User: How does this starting nanobody sit on its target, the archaeal DNA-binding protein ENK47_01025?

Target, possibly one domain of the protein: MSAADDQELEAIRKRKMAQLQMARQQEEVMKEEAQRIEAQKKAILRVVLTQEAKERLGRLKLGYPELAANIENQLIMLYQSGRLPGQVDDATLKKLLEQVQPKKREINIKRK

Starting nanobody: EVQLVESGGGLVQPGRSLTLSCAASGFTSSIFRMGWYRQAPGKQRELVAAILIDLIGYADSVKGRFTISRDNAKNSIYLQMNSLRPEDTALYYCAALLLLGEEDYWGQGTQVTVSS

Backbone model:
């Protein structure tokens, strides 16, 4: 192995280490951004839902987390685009749930 | 197949009224929000009226003149347009947003022209 070959191997190693460092930095930035986005979503939900409606959605999350998340995301999207007609109170949320919630019978058959 | 079909457009004189209808068909899940938009030549599409359950909202330019309503049994919404003005001239679109959808479904539009 010549000295020139050793120099090239070292340059490749240094380039690889730099790539790994950049990947770690990118991962940390993405994690911090995700936390900021989540905080923003919570702040929006506080504005678009009355307290009673927010509590009802919280209870819905215990049994139907996907449905609750879908409702939250749709309300956030409508608010951010200026398309939400007004604040959603508990009575309005109940009516929404009656229209979209599947009839339960028993889901339980669990498992699938 | 998902379809939104508008009807009721036409040519009318200022001060008169029109009722637009939009029938939705082919939807396999609940419609979360429906609304009317309009686009005049050379302008961007703007929201006119929307309905989400019993929440109703209107653009400021049409408040007091337009009324949106909904017939859940027919999966239809209506726009009663009273006291029409020349600036209401536009292509009117029906839009529907599903609970799981991120984008509105759109109809082809119905033309409303208000002129002497």
């Amino acid at each position: 192995m010549s000295a020139a070959d050793d120099q090239e191997l070292e340059a490749i190693r240094k380039r690889k280490m730099a790539q790994l460092q950049m990947a770690r930095q990118q991962e940390e930035v993405m994690k911090e951004e995700a936390q900021r986005i989540e905080a923003q979503k919570k702040a929006i939900l506080r504005v678009v839902l009355t307290q009673e409606a927010k509590e009802r959605l919280g209870r819905l999350k215990l049994g139907y987390p996907e449905l609750a998340a879908n409702i939250e995301n749709q309300l956030i999207m409508l608010y951010q685009s200026g398309r939400l007609p007004g604040q959603v109170d508990d009575a309005t949320l109940k009516k929404l749930l009656e229209q979209v919630q599947p009839k339960k019978r028993e889901i339980n058959i669990k498992r699938k | 197949e998902v379809q939104l079909v508008e009807s009721g457009g036409g040519l009318v004189q200022p001060g008169r009224s029109l009722t637009l209808s939009c029938a939705a068909s082919g939807f396999t899940s609940s419609i979360f929000r429906m609304g009317w938009y309009r686009q005049a030549p050379g302008k961007q599409r703007e929201l006119v009226a929307a309905i989400l359950i019993d929440l109703i909202g209107y653009a400021d330019s049409v408040k007091g003149r337009f009324t949106i309503s909904r017939d859940n049994a027919k999966n239809s919404i209506y726009l009663q347009m009273n006291s029409l003005r020349p600036e209401d001239t536009a292509l009117y679109y029906c839009a529907a947003l599903l609970l799981l959808g991120e984008e509105d479904y759109w109809g082809q539009g119905t033309q409303v022209t208000v002129s002497s």

Advisor: All three binding loops lie against a group of target helices and an adjoining loop. Numbering runs sequentially along each chain, without an antibody scheme. In CDR1, binder F32 rests on target Q74, L75, L78 and L96. CDR2 reaches from target P85 to L96, with binder D54 forming a salt bridge to K95. CDR3 hydrogen-bonds through its backbone to target Q74, and its D104 pairs with target R83. All structures and outcomes here are computed, not measured.

User: What does L52->M do in CDR2?

Advisor: It ranks about the same, so L52 stays. Leucine only grazes target L78 and L84, while the longer, flexible methionine settles on L84 and P85 in the target's loop. That extra contact brings no clear benefit.

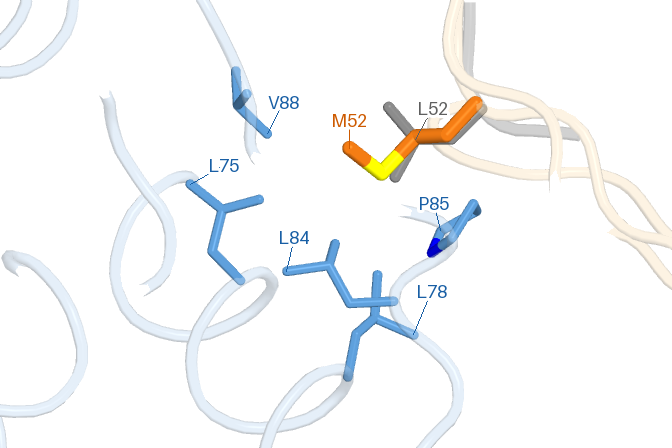
L52->M is shown with the old side chain gray, the new one orange and target L75, L78, L84, P85 and V88 blue. Each close-up shows one of several predicted models, with close polar atoms joined by dashes; the discussion ignores those that don't recur across predictions.

User: What about F32->L/L97->I, in CDR1 and CDR3?

Advisor: This mutant ranks better and becomes the best design so far. The smaller L32 keeps target Q74, L78 and L96 but gives up L75. I97, branched nearer the backbone, trades target Q74, M77 and L78 for R83. CDR2 also gains contact with target P85 and T92, suggesting an improved overall fit, though neither change can be credited alone.

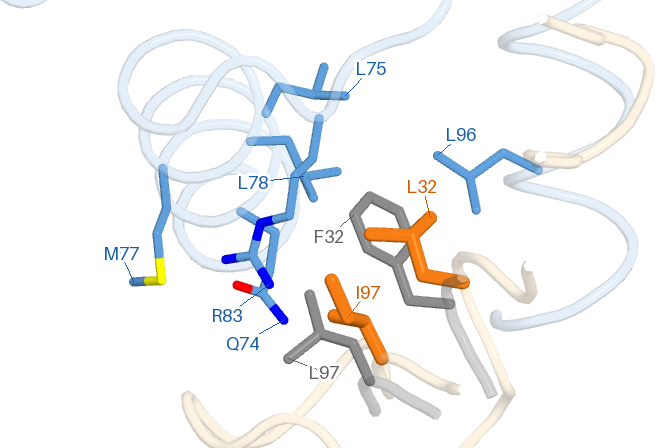
F32->L/L97->I appears among target Q74, L75, M77, L78, R83 and L96.

User: And L32->V/G101->F?

Advisor: The pair is expected to hurt badly and is dropped. Binder L32 lay on target Q74, L78 and L96, and G101 bonded to Q74 through its backbone, but the mutant cannot be placed reliably. Valine may be too short, or phenylalanine too bulky.

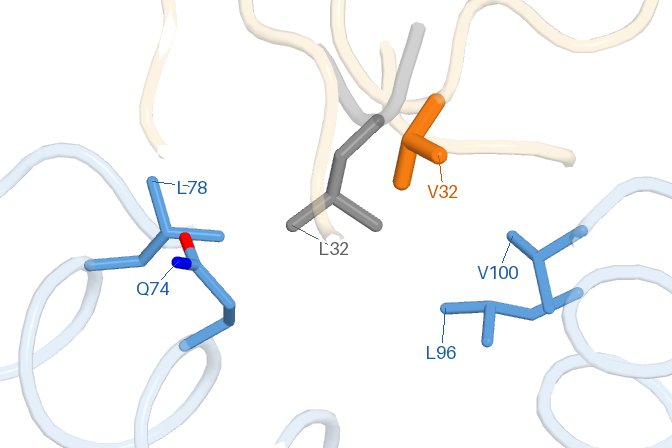
L32->V is shown beside target Q74, L78, L96 and V100.

User: How does L99->P/E102->P fare in CDR3?

Advisor: It ranks far worse, and neither change is kept. Binder L99 touched target I71 and V100 and made a backbone hydrogen bond to Q74, while E102 just brushed target M77. No dependable arrangement emerges for the mutant. Proline restricts the backbone and lacks an amide hydrogen, so either change could distort the loop.

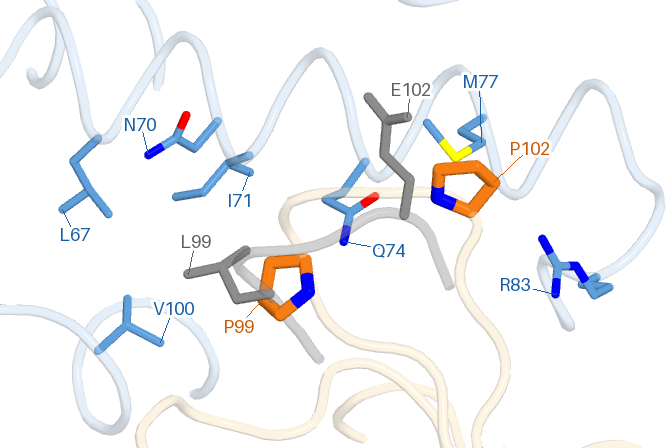
L99->P/E102->P is laid onto the earlier pose, near target I71, Q74, M77 and V100.

User: What happens with L55->F in CDR2?

Advisor: It is expected to hurt a great deal. Binder L55, which stays, nestles against target P85, G86, V88 and T92, where the loop meets a helix. With phenylalanine the binder's placement is uncertain, perhaps because a rigid ring does not fit this corner.

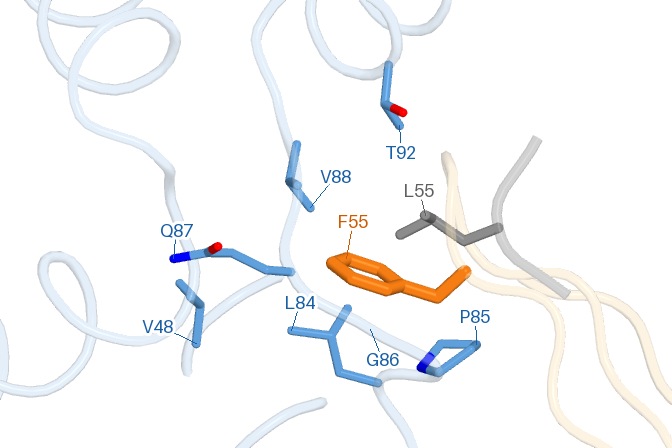
L55->F is overlaid on the earlier pose, by target P85, G86, V88 and T92.

User: And D54->E next door?

Advisor: That ranks worse, so D54 remains. Both acids form a salt bridge with target K95, but aspartate also touches and hydrogen-bonds to target T92. Glutamate, one carbon longer, leans on K95 instead. Reach therefore seems to matter even when charge is preserved.

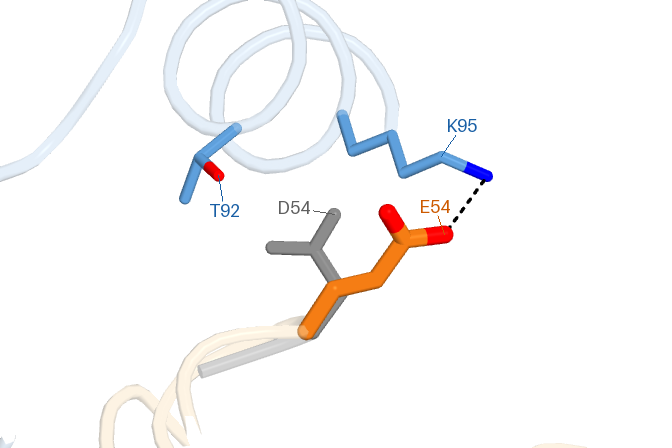
D54->E is drawn with target T92 and K95.

User: What does L55->R do?

Advisor: This mutant ranks far worse and is set aside. Leucine's fit against target P85, G86, V88 and T92 gives way to a complex that cannot be modelled with confidence. A long, charged side chain probably suits this largely nonpolar spot poorly.

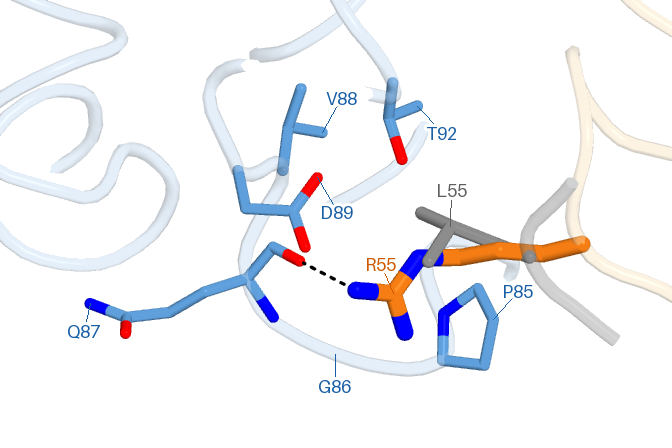
L55->R appears alongside target P85, G86, V88, D89 and T92.

User: How about L52->F?

Advisor: It ranks far better, and F52 joins L32 and I97 in the best design so far. Leucine rested only on target P85, whereas phenylalanine spans L75, L78, L84, P85 and L96. The broad ring appears to fill a hydrophobic hollow between the target's helices and loop more fully than leucine or methionine does.

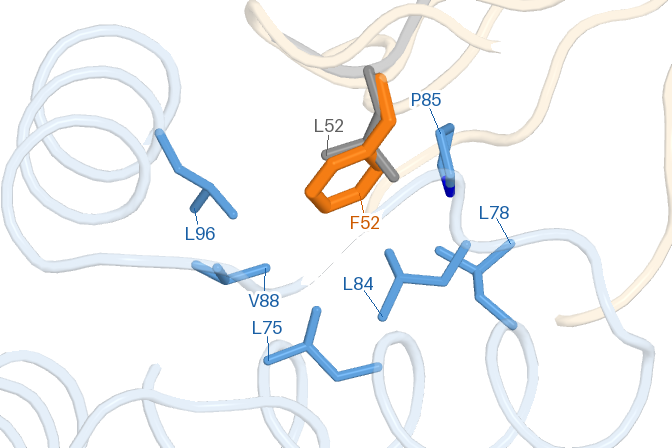
L52->F is surrounded by target L75, L78, L84, P85, V88 and L96.

User: And L99->F in the binder's CDR3?

Advisor: This change is expected to help and is carried forward. Phenylalanine keeps leucine's contacts with target N70, I71 and V100 and extends to L67. Binder residues 98 and 99 lose their backbone hydrogen bonds to target Q74, while binder L100 gains one. Wider coverage of the nonpolar helix surface plausibly outweighs the loss.

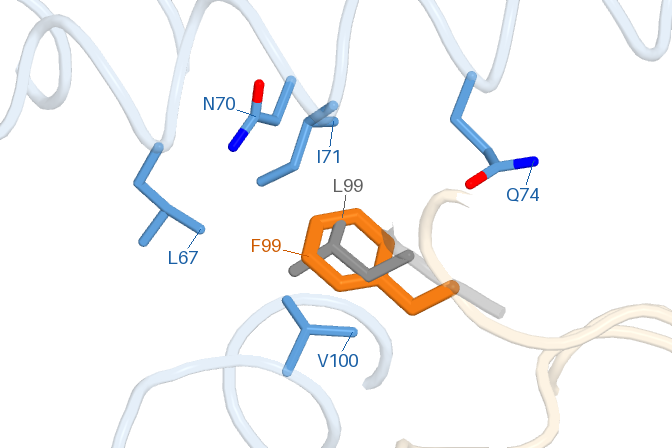
L99->F is shown against target L67, N70, I71, Q74 and V100.

User: What comes of D54->P?

Advisor: It ranks far worse, so aspartate is retained. D54 held target T92 by a hydrogen bond and K95 by a salt bridge, and the mutant has no trustworthy placement. Proline's side chain can make neither interaction and may also bend CDR2.

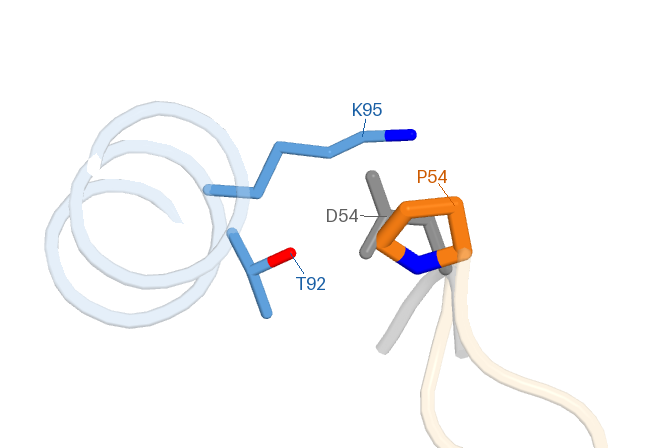
D54->P is pictured next to target T92 and K95.

User: What about E103->K in CDR3?

Advisor: The ranking hardly moves, and E103 stays. Neither side chain makes lasting contact with the target, which probably explains why even a charge reversal is tolerated.

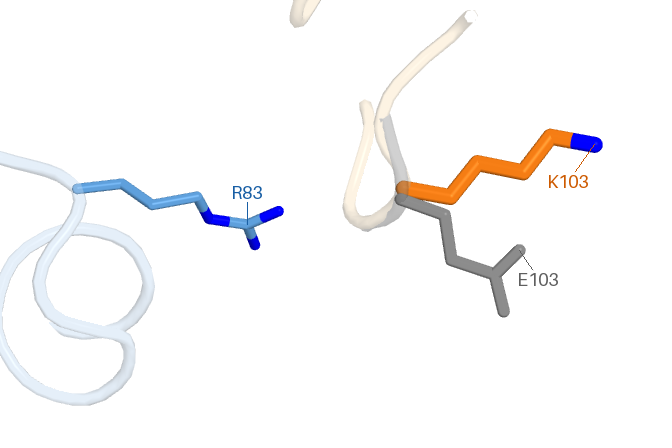
E103->K is drawn with target R83.

User: How does L55->I compare?

Advisor: It ranks about level with the best design so far, which keeps L55. Isoleucine meets the same target residues, P85, G86, V88 and T92. Set beside phenylalanine and arginine, this suggests a preference for a medium-sized aliphatic side chain.

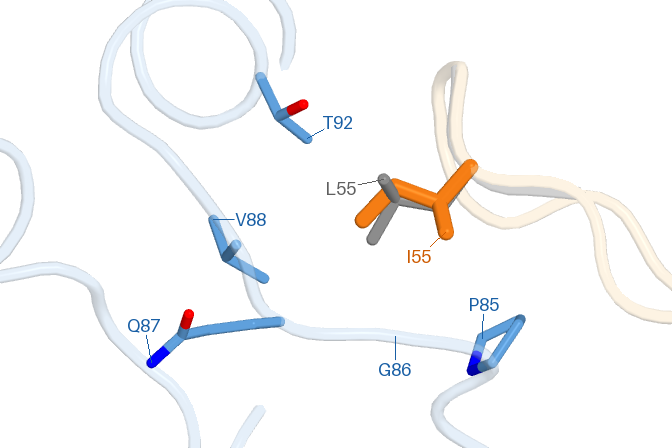
L55->I sits by target P85, G86, Q87, V88 and T92.

User: And L32->F/F99->L?

Advisor: Restoring these starting residues is expected to hurt greatly, so L32 and F99 stay. Either residue at binder position 32 touches target Q74 and L96, but L99 no longer reaches target L67, and binder L100 slips off target N70. The earlier single change at 99 suggests that losing that ring explains part of the drop. Position 32's share is unresolved.

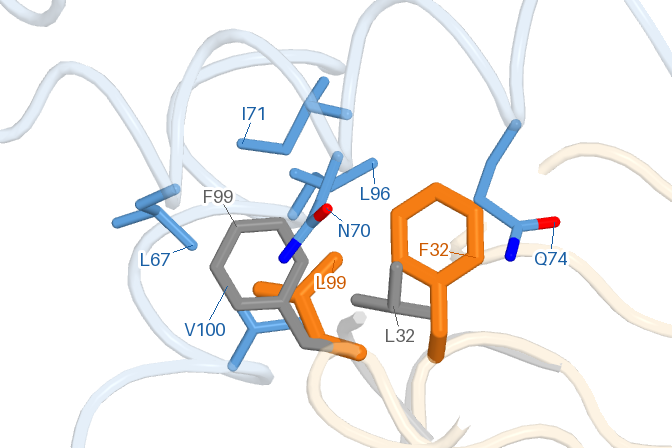
L32->F/F99->L is shown with the old binder laid onto the new pose, near target L67, N70, Q74 and L96.

User: What does R33->T/E102->D do?

Advisor: The mutant ranks worse and is not kept. In CDR1, R33 lay against target R83 and hydrogen-bonded to its backbone, whereas the short threonine only skims L78 and R83. In CDR3, D102 loses glutamate's faint contact with target M77 and R83. Binder L32 also leaves target L96. The lost hydrogen bond is a plausible cause, but the two changes cannot be separated.

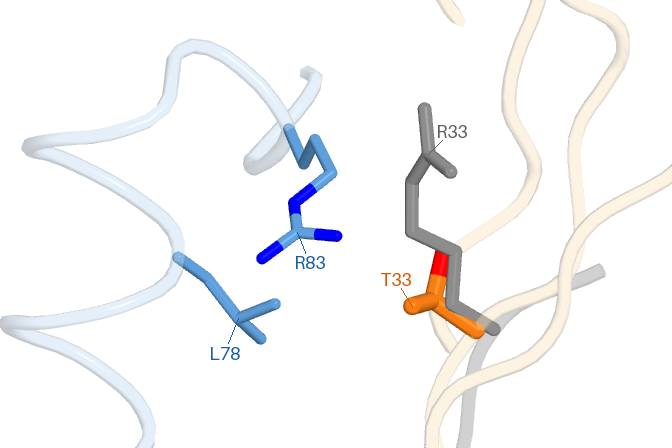
R33->T is seen beside target L78 and R83.

User: How about L100->F in the binder?

Advisor: It ranks far worse, leaving L100 in place. The ring keeps the contact with target N70 and adds L67, and the backbone bond to Q74 survives. Neighboring binder F99 loses target N70 and gains L96. The adjacent rings may compete for room, but the contacts do not explain so large a drop.

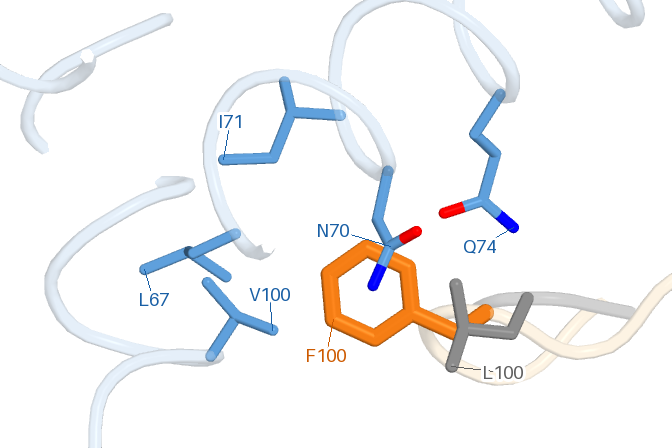
L100->F appears with target L67, N70, I71, Q74 and V100.

User: And E102->Q?

Advisor: No real difference is expected, so E102 remains. Both side chains merely brush target M77 and R83, and the negative charge seems to contribute little at this edge.

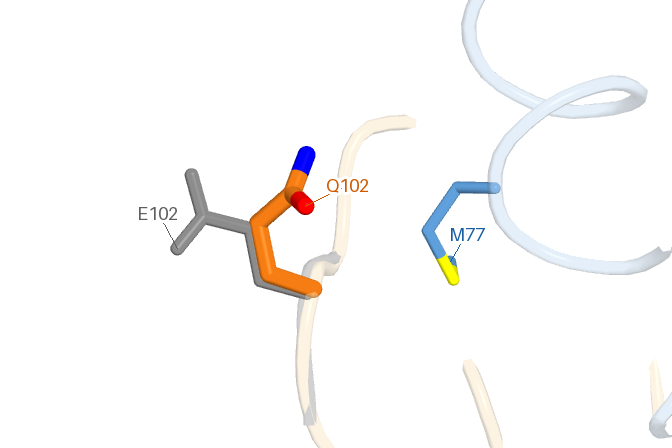
E102->Q is shown near target M77.

User: What happens with G101->N?

Advisor: It ranks much the same, and G101 is kept. Asparagine preserves the hydrogen bond to target Q74. Because that bond comes from the backbone, it apparently does not require glycine.

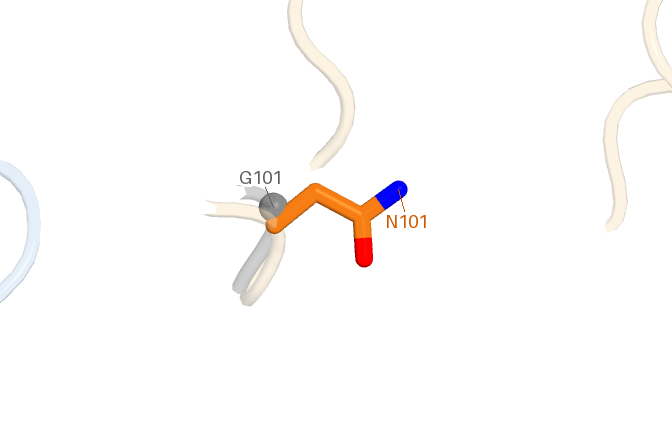
G101->N is shown with no target residue close enough to draw.

User: What about F99->R?

Advisor: This is expected to hurt severely, so F99 stays. Phenylalanine covered target L67, N70, I71 and V100, while arginine finds no stable contact. The binder shifts, pulling its S30 off target Q99 and its L32 off target Q74. A charged group is probably unwelcome on this mostly hydrophobic patch.

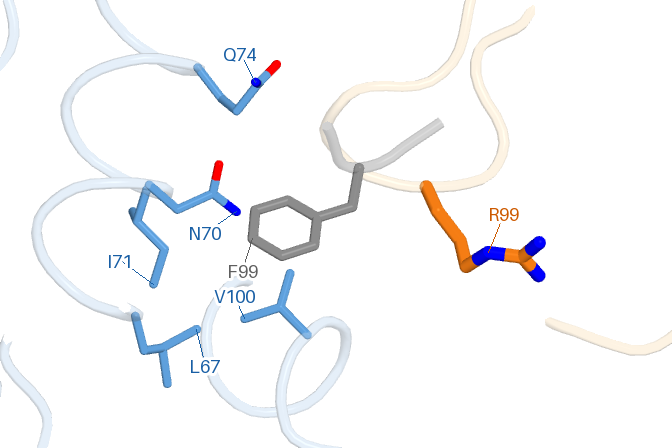
F99->R is drawn among target L67, N70, I71, Q74 and V100.

User: Which design is best overall?

Advisor: The one carrying F32->L/L52->F/L97->I/L99->F. It ranks far better than the start, and its interface is predicted with confidence.

Its sequence: EVQLVESGGGLVQPGRSLTLSCAASGFTSSILRMGWYRQAPGKQRELVAAIFIDLIGYADSVKGRFTISRDNAKNSIYLQMNSLRPEDTALYYCAAILFLGEEDYWGQGTQVTVSS

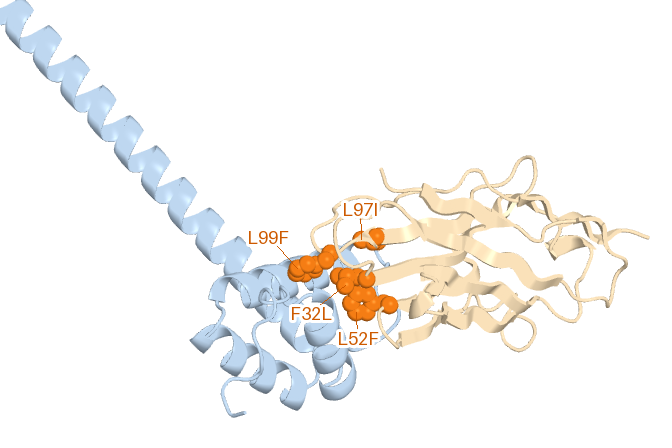
The whole final complex is shown with the target pale blue, the binder pale orange and the side chains that differ from the start as orange spheres.

User: What does this target want from a binder?

Advisor: The predictions favor two aromatic anchors: binder F52 among target L75, L78, L84 and P85, and binder F99 on target L67, N70, I71 and V100. Around them they favor aliphatic side chains, with leucine or isoleucine at binder position 55, leucine at 100, and L32 and I97, which are supported only as a pair. Binder I53 adds contact along the target helix bearing T92.

The favored polar contacts are binder D54 with target T92 and K95, and probably binder R33 with the backbone of target R83. The CDR3 backbone still bonds to target Q74, and binder S30 and D104, never varied, engage target Q99 and R83 respectively.

The predictions argue against arginine at binder positions 55 or 99, phenylalanine at 55 or 100, glutamate or proline at 54, and the paired prolines in CDR3. Binder positions 101 to 103 tolerate some polar changes without gaining from them. Extra bulk appears to pay only where the target offers nonpolar surface and room to receive it.